# Designing a minibinder for an XRE family transcriptional regulator

The target is an XRE family transcriptional regulator from Burkholderiaceae.

Target sequence: MQIEREPILAFVLRELDAAKGDWPEISRRSGVPYQTLTKIAGRLVGDPRISTVQALYDCLRERDGAVCVQASASSTSR

Starting binder: PFSFFDFDDKESPETNAKTLSIAVKNMKDGGSSGNSEILDQLKEAVDYFFKYLEKKGKLSPKLKERLEKIYEMIEEIKKKN

This is the structural model for those sequences.
């Protein structure tokens, strides 16, 4: 099974389109300014900073899959 | 505050207006725009941008109409909440 890597930007754009009305929360969680997120989602930025795209990607992949940690921070009492 | 959505001097007025329109439309389409604080901040951004463009002499009729439509859309969302 070949691993087809979807471009990070393409994933981010798709997930932002699907995140109806949640852009303010995504901005807060990712640390990306809301105006910057909005420009990227609207395809108004031809060359977004890779750090910005990475932050959005990390936030959106966790949000999309609910794959975050399943209480990972507290999977064991310490 | 007003810094939540700032005017970007490096972009054209049309691009800034389009950015505001996209943000508001996303809030409208999401149906989860019960966050009236964010809607108020977007409304303030539109008002600020309108006044800024008037002061600079860059408020074309096309931009004026676009900003007015964005303002109306924000009001519609607030009424539904």
């Amino acid at each position: 099974m070949q691993i087809e890597r979807e471009p990070i930007l393409a994933f981010v754009l798709r997930e932002l389109d699907a995140a109806k009305g949640d852009w303010p929360e995504i901005s807060r969680r990712s640390g990306v300014p809301y105006q910057t997120l909005t420009k990227i989602a609207g395809r108004l930025v031809g060359d977004p900073r890779i750090s910005t795209v990475q932050a959005l990607y990390d936030c959106l992949r966790e949000r999309d899959g609910a794959v975050c940690v399943q209480a990972s921070a507290s999977s064991t009492s310490r | 505050p007003f810094s939540f959505f700032d005017f970007d001097d490096k972009e054209s007025p049309e691009t800034n207006a389009k950015t505001l329109s996209i943000a508001v439309k996303n809030m409208k389409d999401g149906g989860s725009s019960g966050n009236s604080e964010i809607l108020d901040q977007l409304k303030e951004a539109v008002d600020y941008f309108f006044k800024y463009l008037e002061k600079k002499g860059k408020l074309s009729p096309k931009l004026k109409e676009r900003l007015e439509k964005i303002y109306e859309m924000i009001e519609e969302i607030k009424k539904k909440n």

All structures and binding effects described here are computed predictions, not experimental results.

## Helix 1 and the N-terminal loop

Design 1: What do I22->L and D29->E, both in helix 1, do to the starting binder?

Prediction: The pair is expected to help. I22 lies against target W23, T38, G42 and L44, whereas L22 keeps only G42 and L44. D29 just grazes target K20, but the longer E29 rests against it, plausibly aided by their opposite charges. Binder N26 gains hydrogen bonds to the target backbone at A19 and W23, while binder A23 leaves target Y34. With both swaps kept, this design becomes the reference, the running best against which new designs are compared.

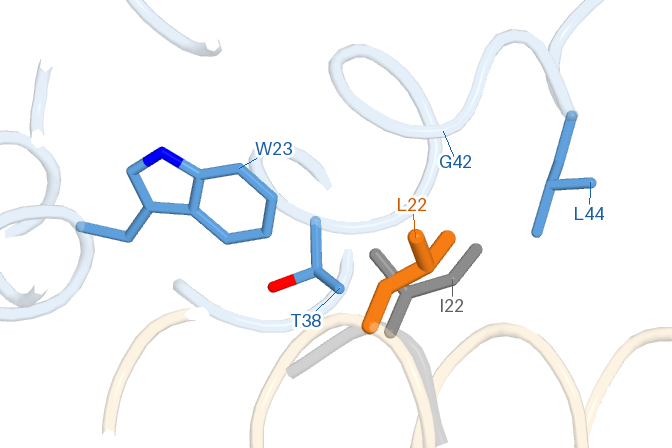
I22->L beside target W23, T38, G42 and L44, with the old side chain gray, the new one orange and target residues blue. Dashes in these pictures mark polar contacts in a single prediction; only those that persist from model to model count as bonds in the text.

Design 2: How does the reference respond to E11->K in the N-terminal loop plus E29->K?

Prediction: A large predicted loss follows, and the binder cannot be placed reliably. In the reference, E11 forms a salt bridge with target K39, and E29 meets target K20. Both swaps bring positive charge toward a lysine, so repulsion is a likely cause.

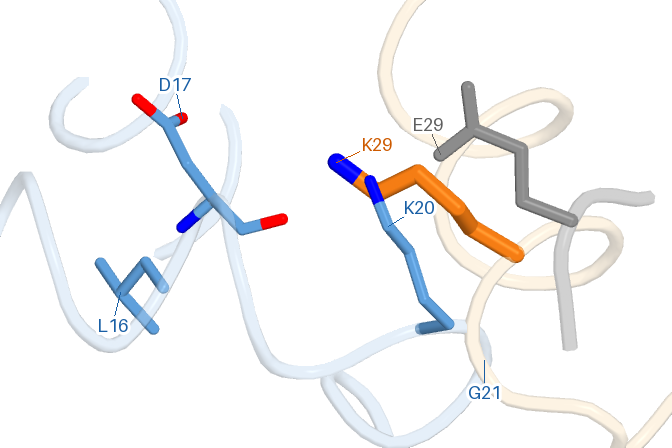
E29->K, overlaid on the reference pose, near target L16, D17, K20 and G21.

Design 3: What happens with K18->R and N26->D in helix 1?

Prediction: Binding is predicted to weaken greatly. R18 contacts target L44 just as K18 does. D26 stays hydrogen-bonded to target G21 but loses the backbone of A19, D22 and W23. Asparagine's amide can donate hydrogen bonds to backbone carbonyls and charged aspartate cannot, making N26->D the likelier cause.

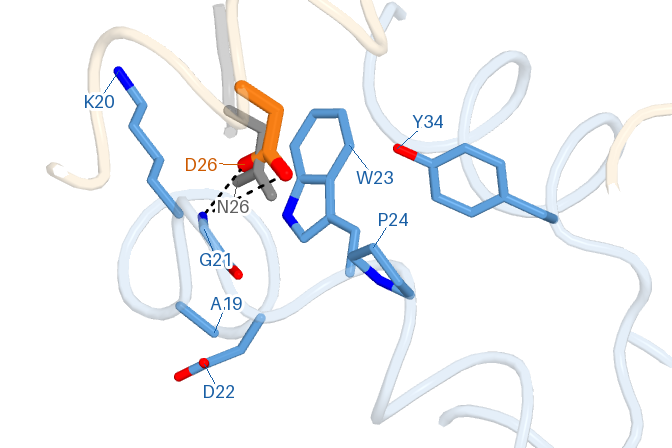
N26->D among target residues A19 to P24 and Y34.

## Helix 2 and the face around target P24 and Y34

Design 4: What is the effect of D6->E in the loop and L42->I in helix 2?

Prediction: These swaps are expected to hurt badly, leaving the binding position uncertain. D6 bonds to target Q35 through its backbone, which glutamate could also do, and L42 only brushes target Y34. The contacts do not explain the result.

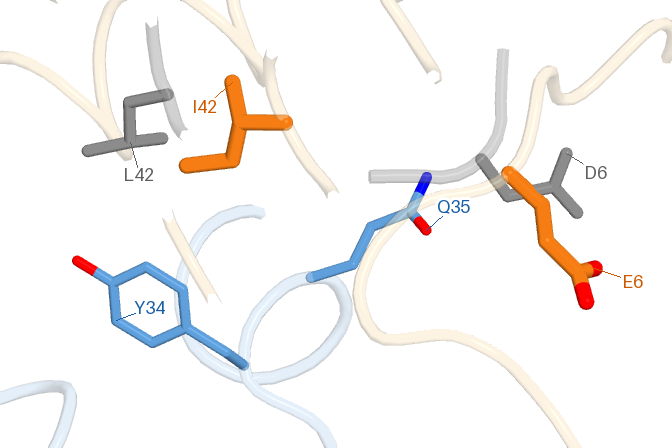
D6->E and L42->I with target Y34 and Q35.

Design 5: How does E11->R fare alongside I38->E in helix 2?

Prediction: The predicted loss is large, with no dependable model of the complex. Arginine replaces the salt-bridge partner of target K39 with a like charge, while glutamate puts a charge where I38 covers the nonpolar ring of target P24. Either could be responsible.

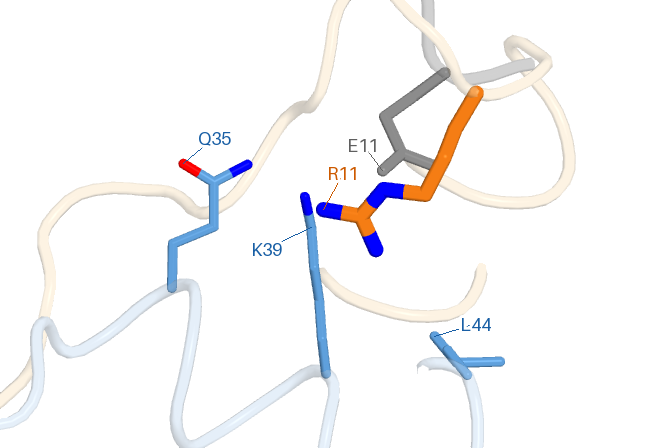
E11->R, overlaid on the reference pose, near target Q35, K39 and L44.

Design 6: What comes of combining E11->Q with M27->A in helix 1?

Prediction: They are predicted to weaken binding sharply. Neutral Q11 loses the salt bridge to target K39 and only skims L44. A27, probably too short, gives up methionine's contact with target P24 and merely grazes Y34. Binder A23 and I38 gain contact with Y34, but F5 leaves it, and N26 loses its bond to target A19.

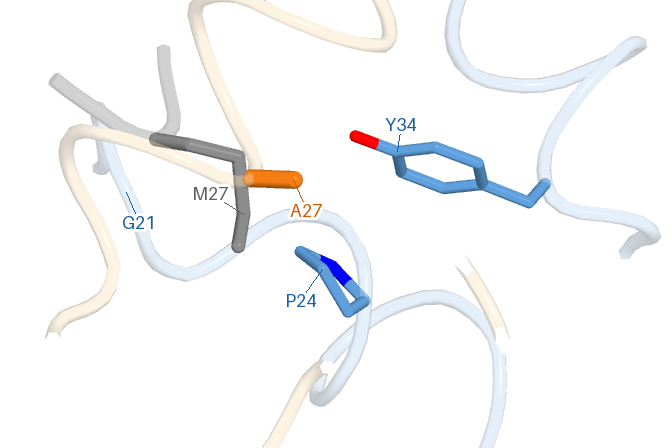
M27->A with target G21, P24 and Y34.

Design 7: What do N26->Q and L42->M do together?

Prediction: A large loss is expected, and the binder's placement becomes unclear. Glutamine keeps the amide of N26 but holds it one carbon farther out, which may misalign its bonds to the target backbone around G21. L42 has little contact with target Y34, though its swap could also contribute.

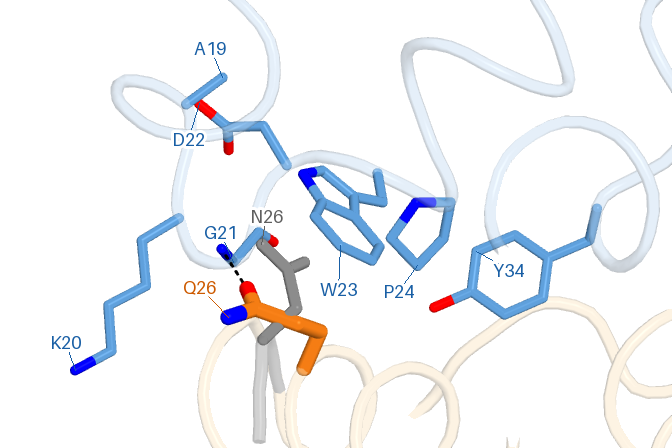
N26->Q among target residues A19 to P24 and Y34.

Design 8: Where do D6->A and L22->N lead?

Prediction: They lead to a large predicted loss and no trustworthy pose. Polar asparagine seems ill-suited to replace L22 against target G42 and L44. Alanine could in principle keep the backbone bond from D6 to target Q35, but might alter the loop's shape.

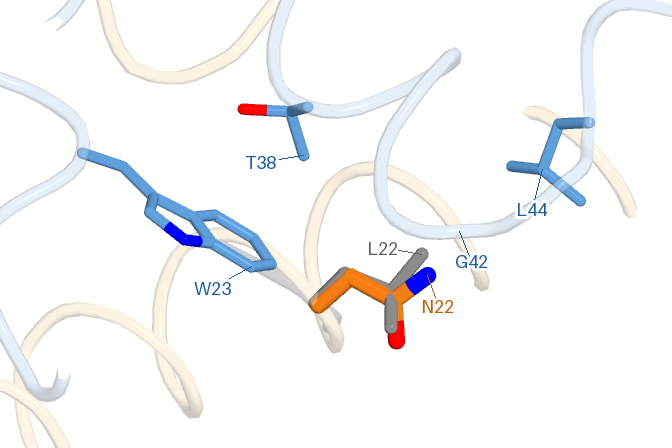
L22->N, overlaid on the reference pose, near target W23, T38, G42 and L44.

Design 9: What is the outcome of M27->L with S36->K in helix 2?

Prediction: The pair is predicted to strengthen binding. L27 sits against target P24, as M27 does, and binder I38 now also reaches target Y34. Position 36 makes no lasting target contact as serine or lysine. The less flexible leucine may settle this hydrophobic patch, although its effect is not isolated. This design becomes the reference.

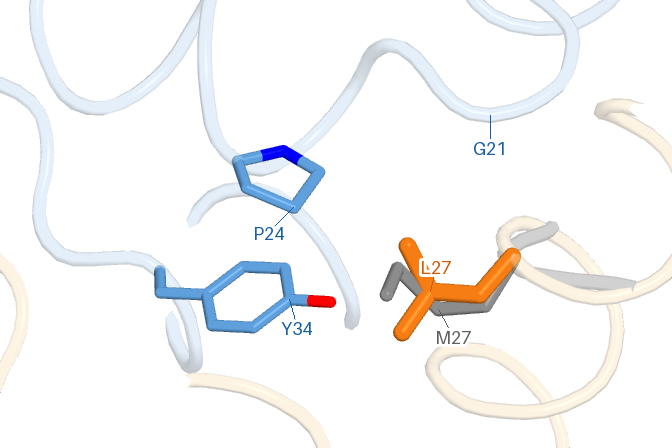
M27->L with target G21, P24 and Y34.

Design 10: How does the reference take N26->F and I38->Y?

Prediction: Both together are expected to hurt severely, and no reliable pose emerges. Phenylalanine cannot make the side-chain hydrogen bonds of N26, and tyrosine may be too bulky where I38 meets target P24 and Y34.

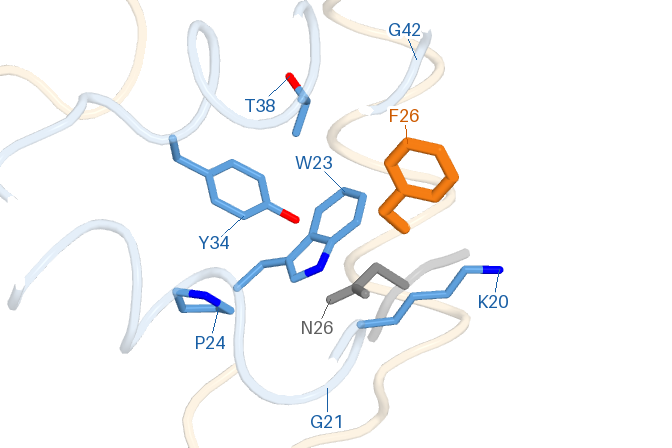
N26->F with target K20, G21, W23, P24, Y34, T38 and G42.

## The N-terminus and the middle of helix 1

Design 11: What follows from F4->L in the loop and K18->R?

Prediction: The result is a predicted gain. Position 4 only brushes target Q35 before and after, and R18 keeps lysine's contact with target L44, so the contacts offer no explanation. R18 is evidently acceptable here, which adds to the suspicion on N26->D in design 3. This design is now the reference.

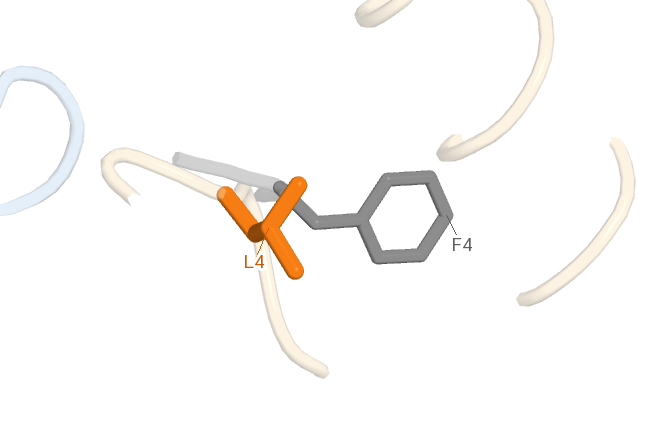
F4->L, with no target residue close enough to be drawn.

Design 12: What about L4->F combined with A23->Q in helix 1?

Prediction: Binding is predicted to be much weaker. Restored F4 still just skims target Q35. A23 lightly touches target W23, Y34 and T38, whereas Q23 presses against Y34 and T38 and hydrogen-bonds with both. Binder F5 loses those same two residues, suggesting that glutamine crowds out a more useful aromatic contact.

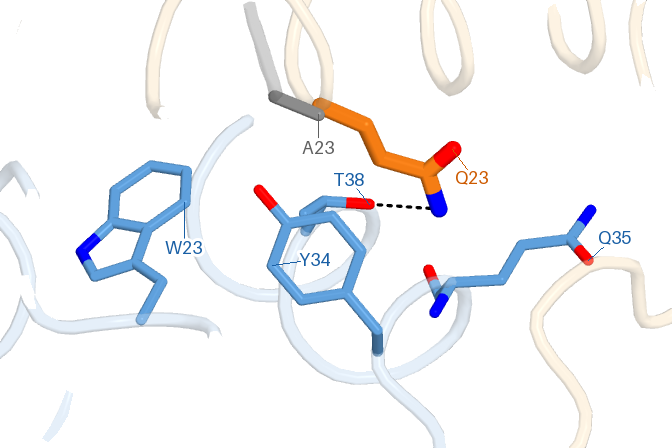
A23->Q with target W23, Y34, Q35 and T38.

## Around target G21, K39 and L44

Design 13: What does N26->D do when paired with N81->S at the C-terminus?

Prediction: The pair gives a large predicted loss. D26 keeps its bonds to target G21, contacts K20 and forms a hydrogen bond with W23, but loses the backbone of A19 and W23. Binder F5 also leaves target T38, and new contacts elsewhere do not compensate. Neither residue at position 81 steadily touches the target, which points to N26->D.

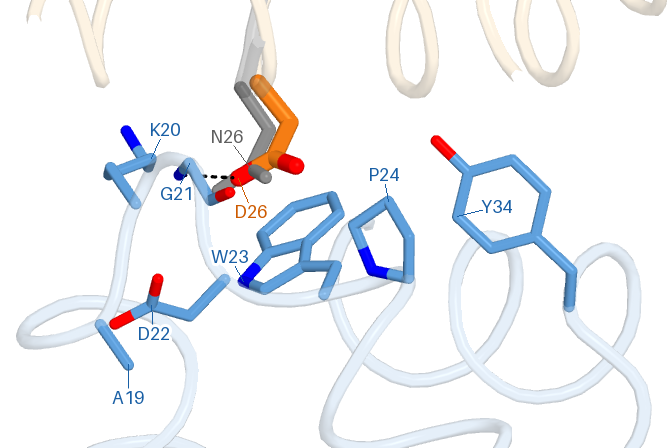
N26->D beside target residues A19 to P24 and Y34.

Design 14: How do T15->I in helix 1 and N26->D compare with the reference?

Prediction: They are expected to hurt considerably. T15 rests against target L44, but the more hydrophobic I15 only grazes L44 and K39. D26 again lacks the bonds to the target backbone at A19 and W23. Binder D8 loses its salt bridge to target K39, and F5 loses T38.

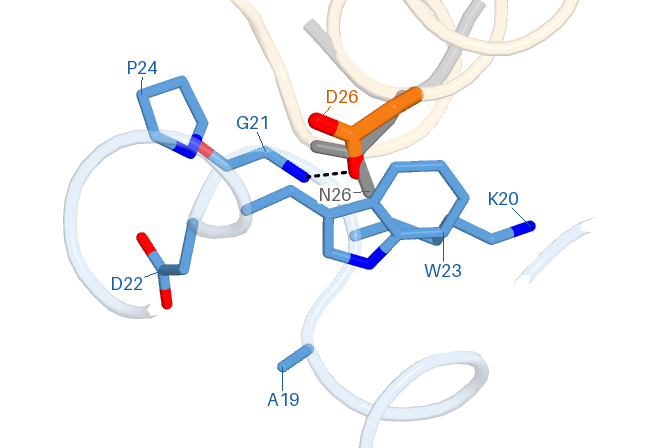
N26->D with target residues A19 to P24.

Design 15: What results from E11->D plus N26->D?

Prediction: This is a predicted loss, though milder than that of design 14. In this reference E11 has only faint contact with target K39 and L44. D11 forms a salt bridge with K39, as does binder D9, while D8 lets go. Binder N16 gains hydrogen bonds to target Q35 and K39. These additions apparently cannot offset D26 losing the target backbone at A19 and W23, or F5 losing T38.

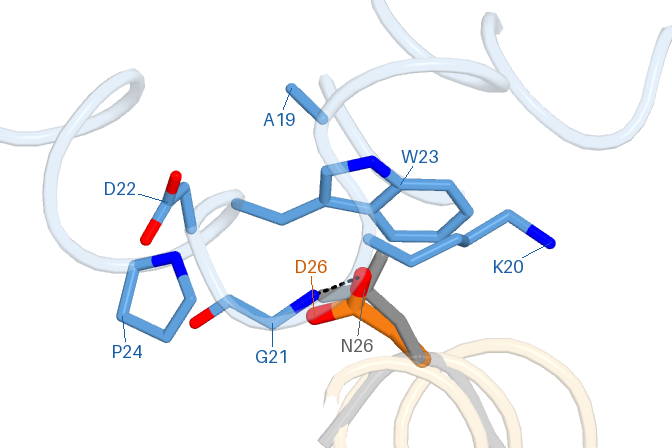
N26->D beside target residues A19 to P24.

Design 16: What if N26->D comes with G31->D, in the loop after helix 1?

Prediction: The swaps are predicted to weaken binding. G31 has no steady target contact, and D31 only brushes target K20 and G21. D26 hydrogen-bonds with target G21 and W23 but again loses the backbone of A19 and W23. Binder E11 replaces D8 at target K39, and F5 loses T38.

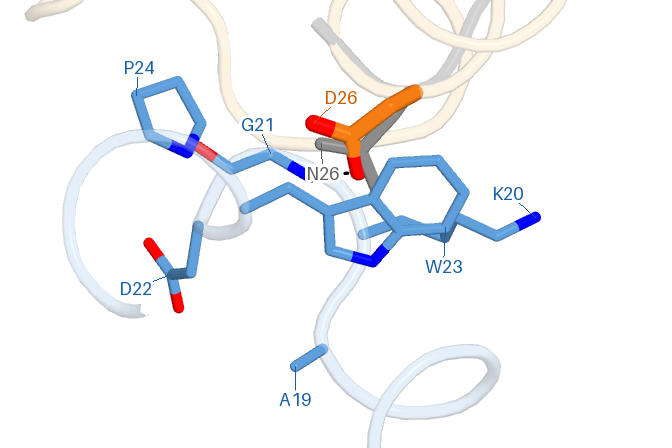
N26->D among target residues A19 to P24.

Design 17: What is the effect of E11->D with K78->E in helix 3?

Prediction: Binding is expected to stay about the same, so the reference stands. Position 78 makes no steady target contact either way. Binder D11 and D9 take over the salt bridging to target K39 from D8, suggesting that the loop's acids can substitute for one another. F5 loses target T38 here too, so N26->D better explains the predicted loss in design 15.

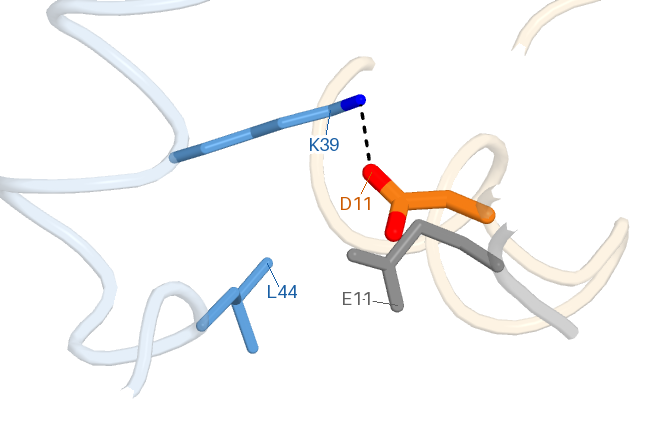
E11->D with target K39 and L44.

Design 18: How does the binder fare with E11->A and L22->V?

Prediction: A large loss is predicted, with no clear binding position. Alanine removes an acid near target K39. Valine is shorter than L22 and less favorable in a helix, so it may not reach target L44. The two effects cannot be separated.

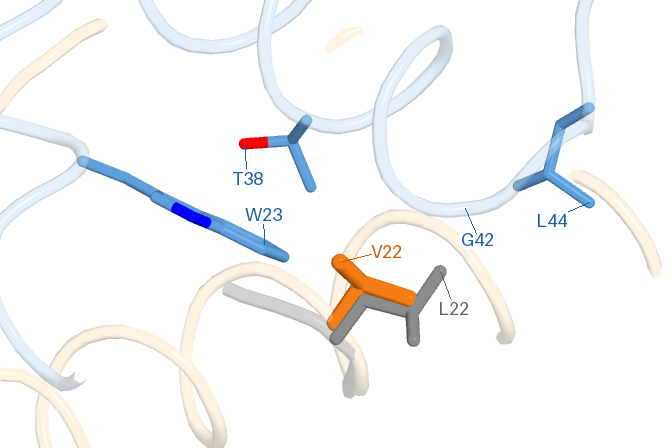
L22->V, overlaid on the reference pose, near target W23, T38, G42 and L44.

Design 19: What do N26->F and G30->R, both in helix 1, bring?

Prediction: They are expected to hurt greatly, and the complex cannot be modelled reliably. Phenylalanine removes the hydrogen-bonding amide of N26. G30 lies close to target K20 and G21, where arginine could add both crowding and charge repulsion.

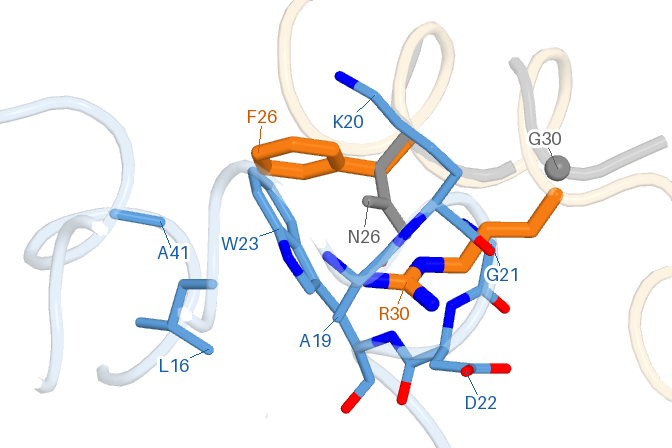
N26->F and G30->R, overlaid on the reference pose, near target L16, A19 to W23 and A41.

## What this target wants

Design 11 is the best overall, with a confidently modelled interface and a large predicted gain over the start. It carries F4->L, K18->R, I22->L, M27->L, D29->E and S36->K.

Final binder: PFSLFDFDDKESPETNARTLSLAVKNLKEGGSSGNKEILDQLKEAVDYFFKYLEKKGKLSPKLKERLEKIYEMIEEIKKKN

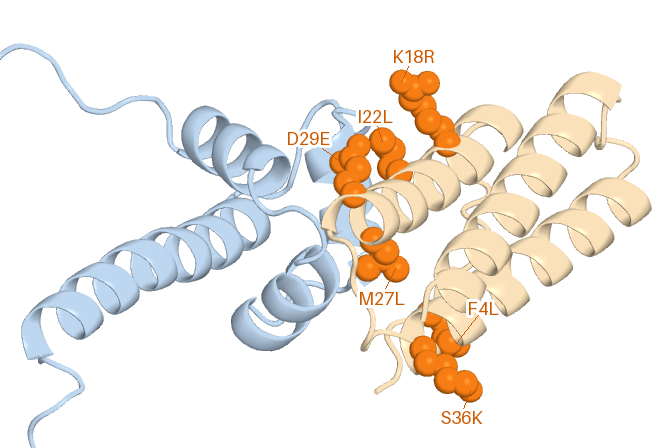
The final complex, with the target pale blue, the binder pale orange and side chains that differ from the start as orange spheres.

Because the swaps come in pairs, single-position preferences are inferences. Most consistently, the predictions favor asparagine at binder position 26, bonding to the target backbone at A19, G21 and W23. Every design with aspartate, glutamine or phenylalanine there shows a predicted loss.

They also favor medium-sized hydrophobic side chains: L22 against target L44, L27 against P24, and I38 against P24 and Y34. Binder T15 and R18 add contact with target L44, and T19 lies against T38 and K39. Aromatic F5 covers target Y34, Q35 and T38, and a small residue at binder position 23 seems to leave it room.

The target's lysines appear to suit acidic partners: binder E29 at K20, and D8 with an acid at position 11 near K39. In the same loop, the backbone of D6 bonds to target Q35.

The predictions argue against positive charge at binder positions 11, 29 and 30, neutral replacements at 11, smaller or polar side chains at 22, alanine at 27, glutamine at 23, and charge or extra bulk at 38.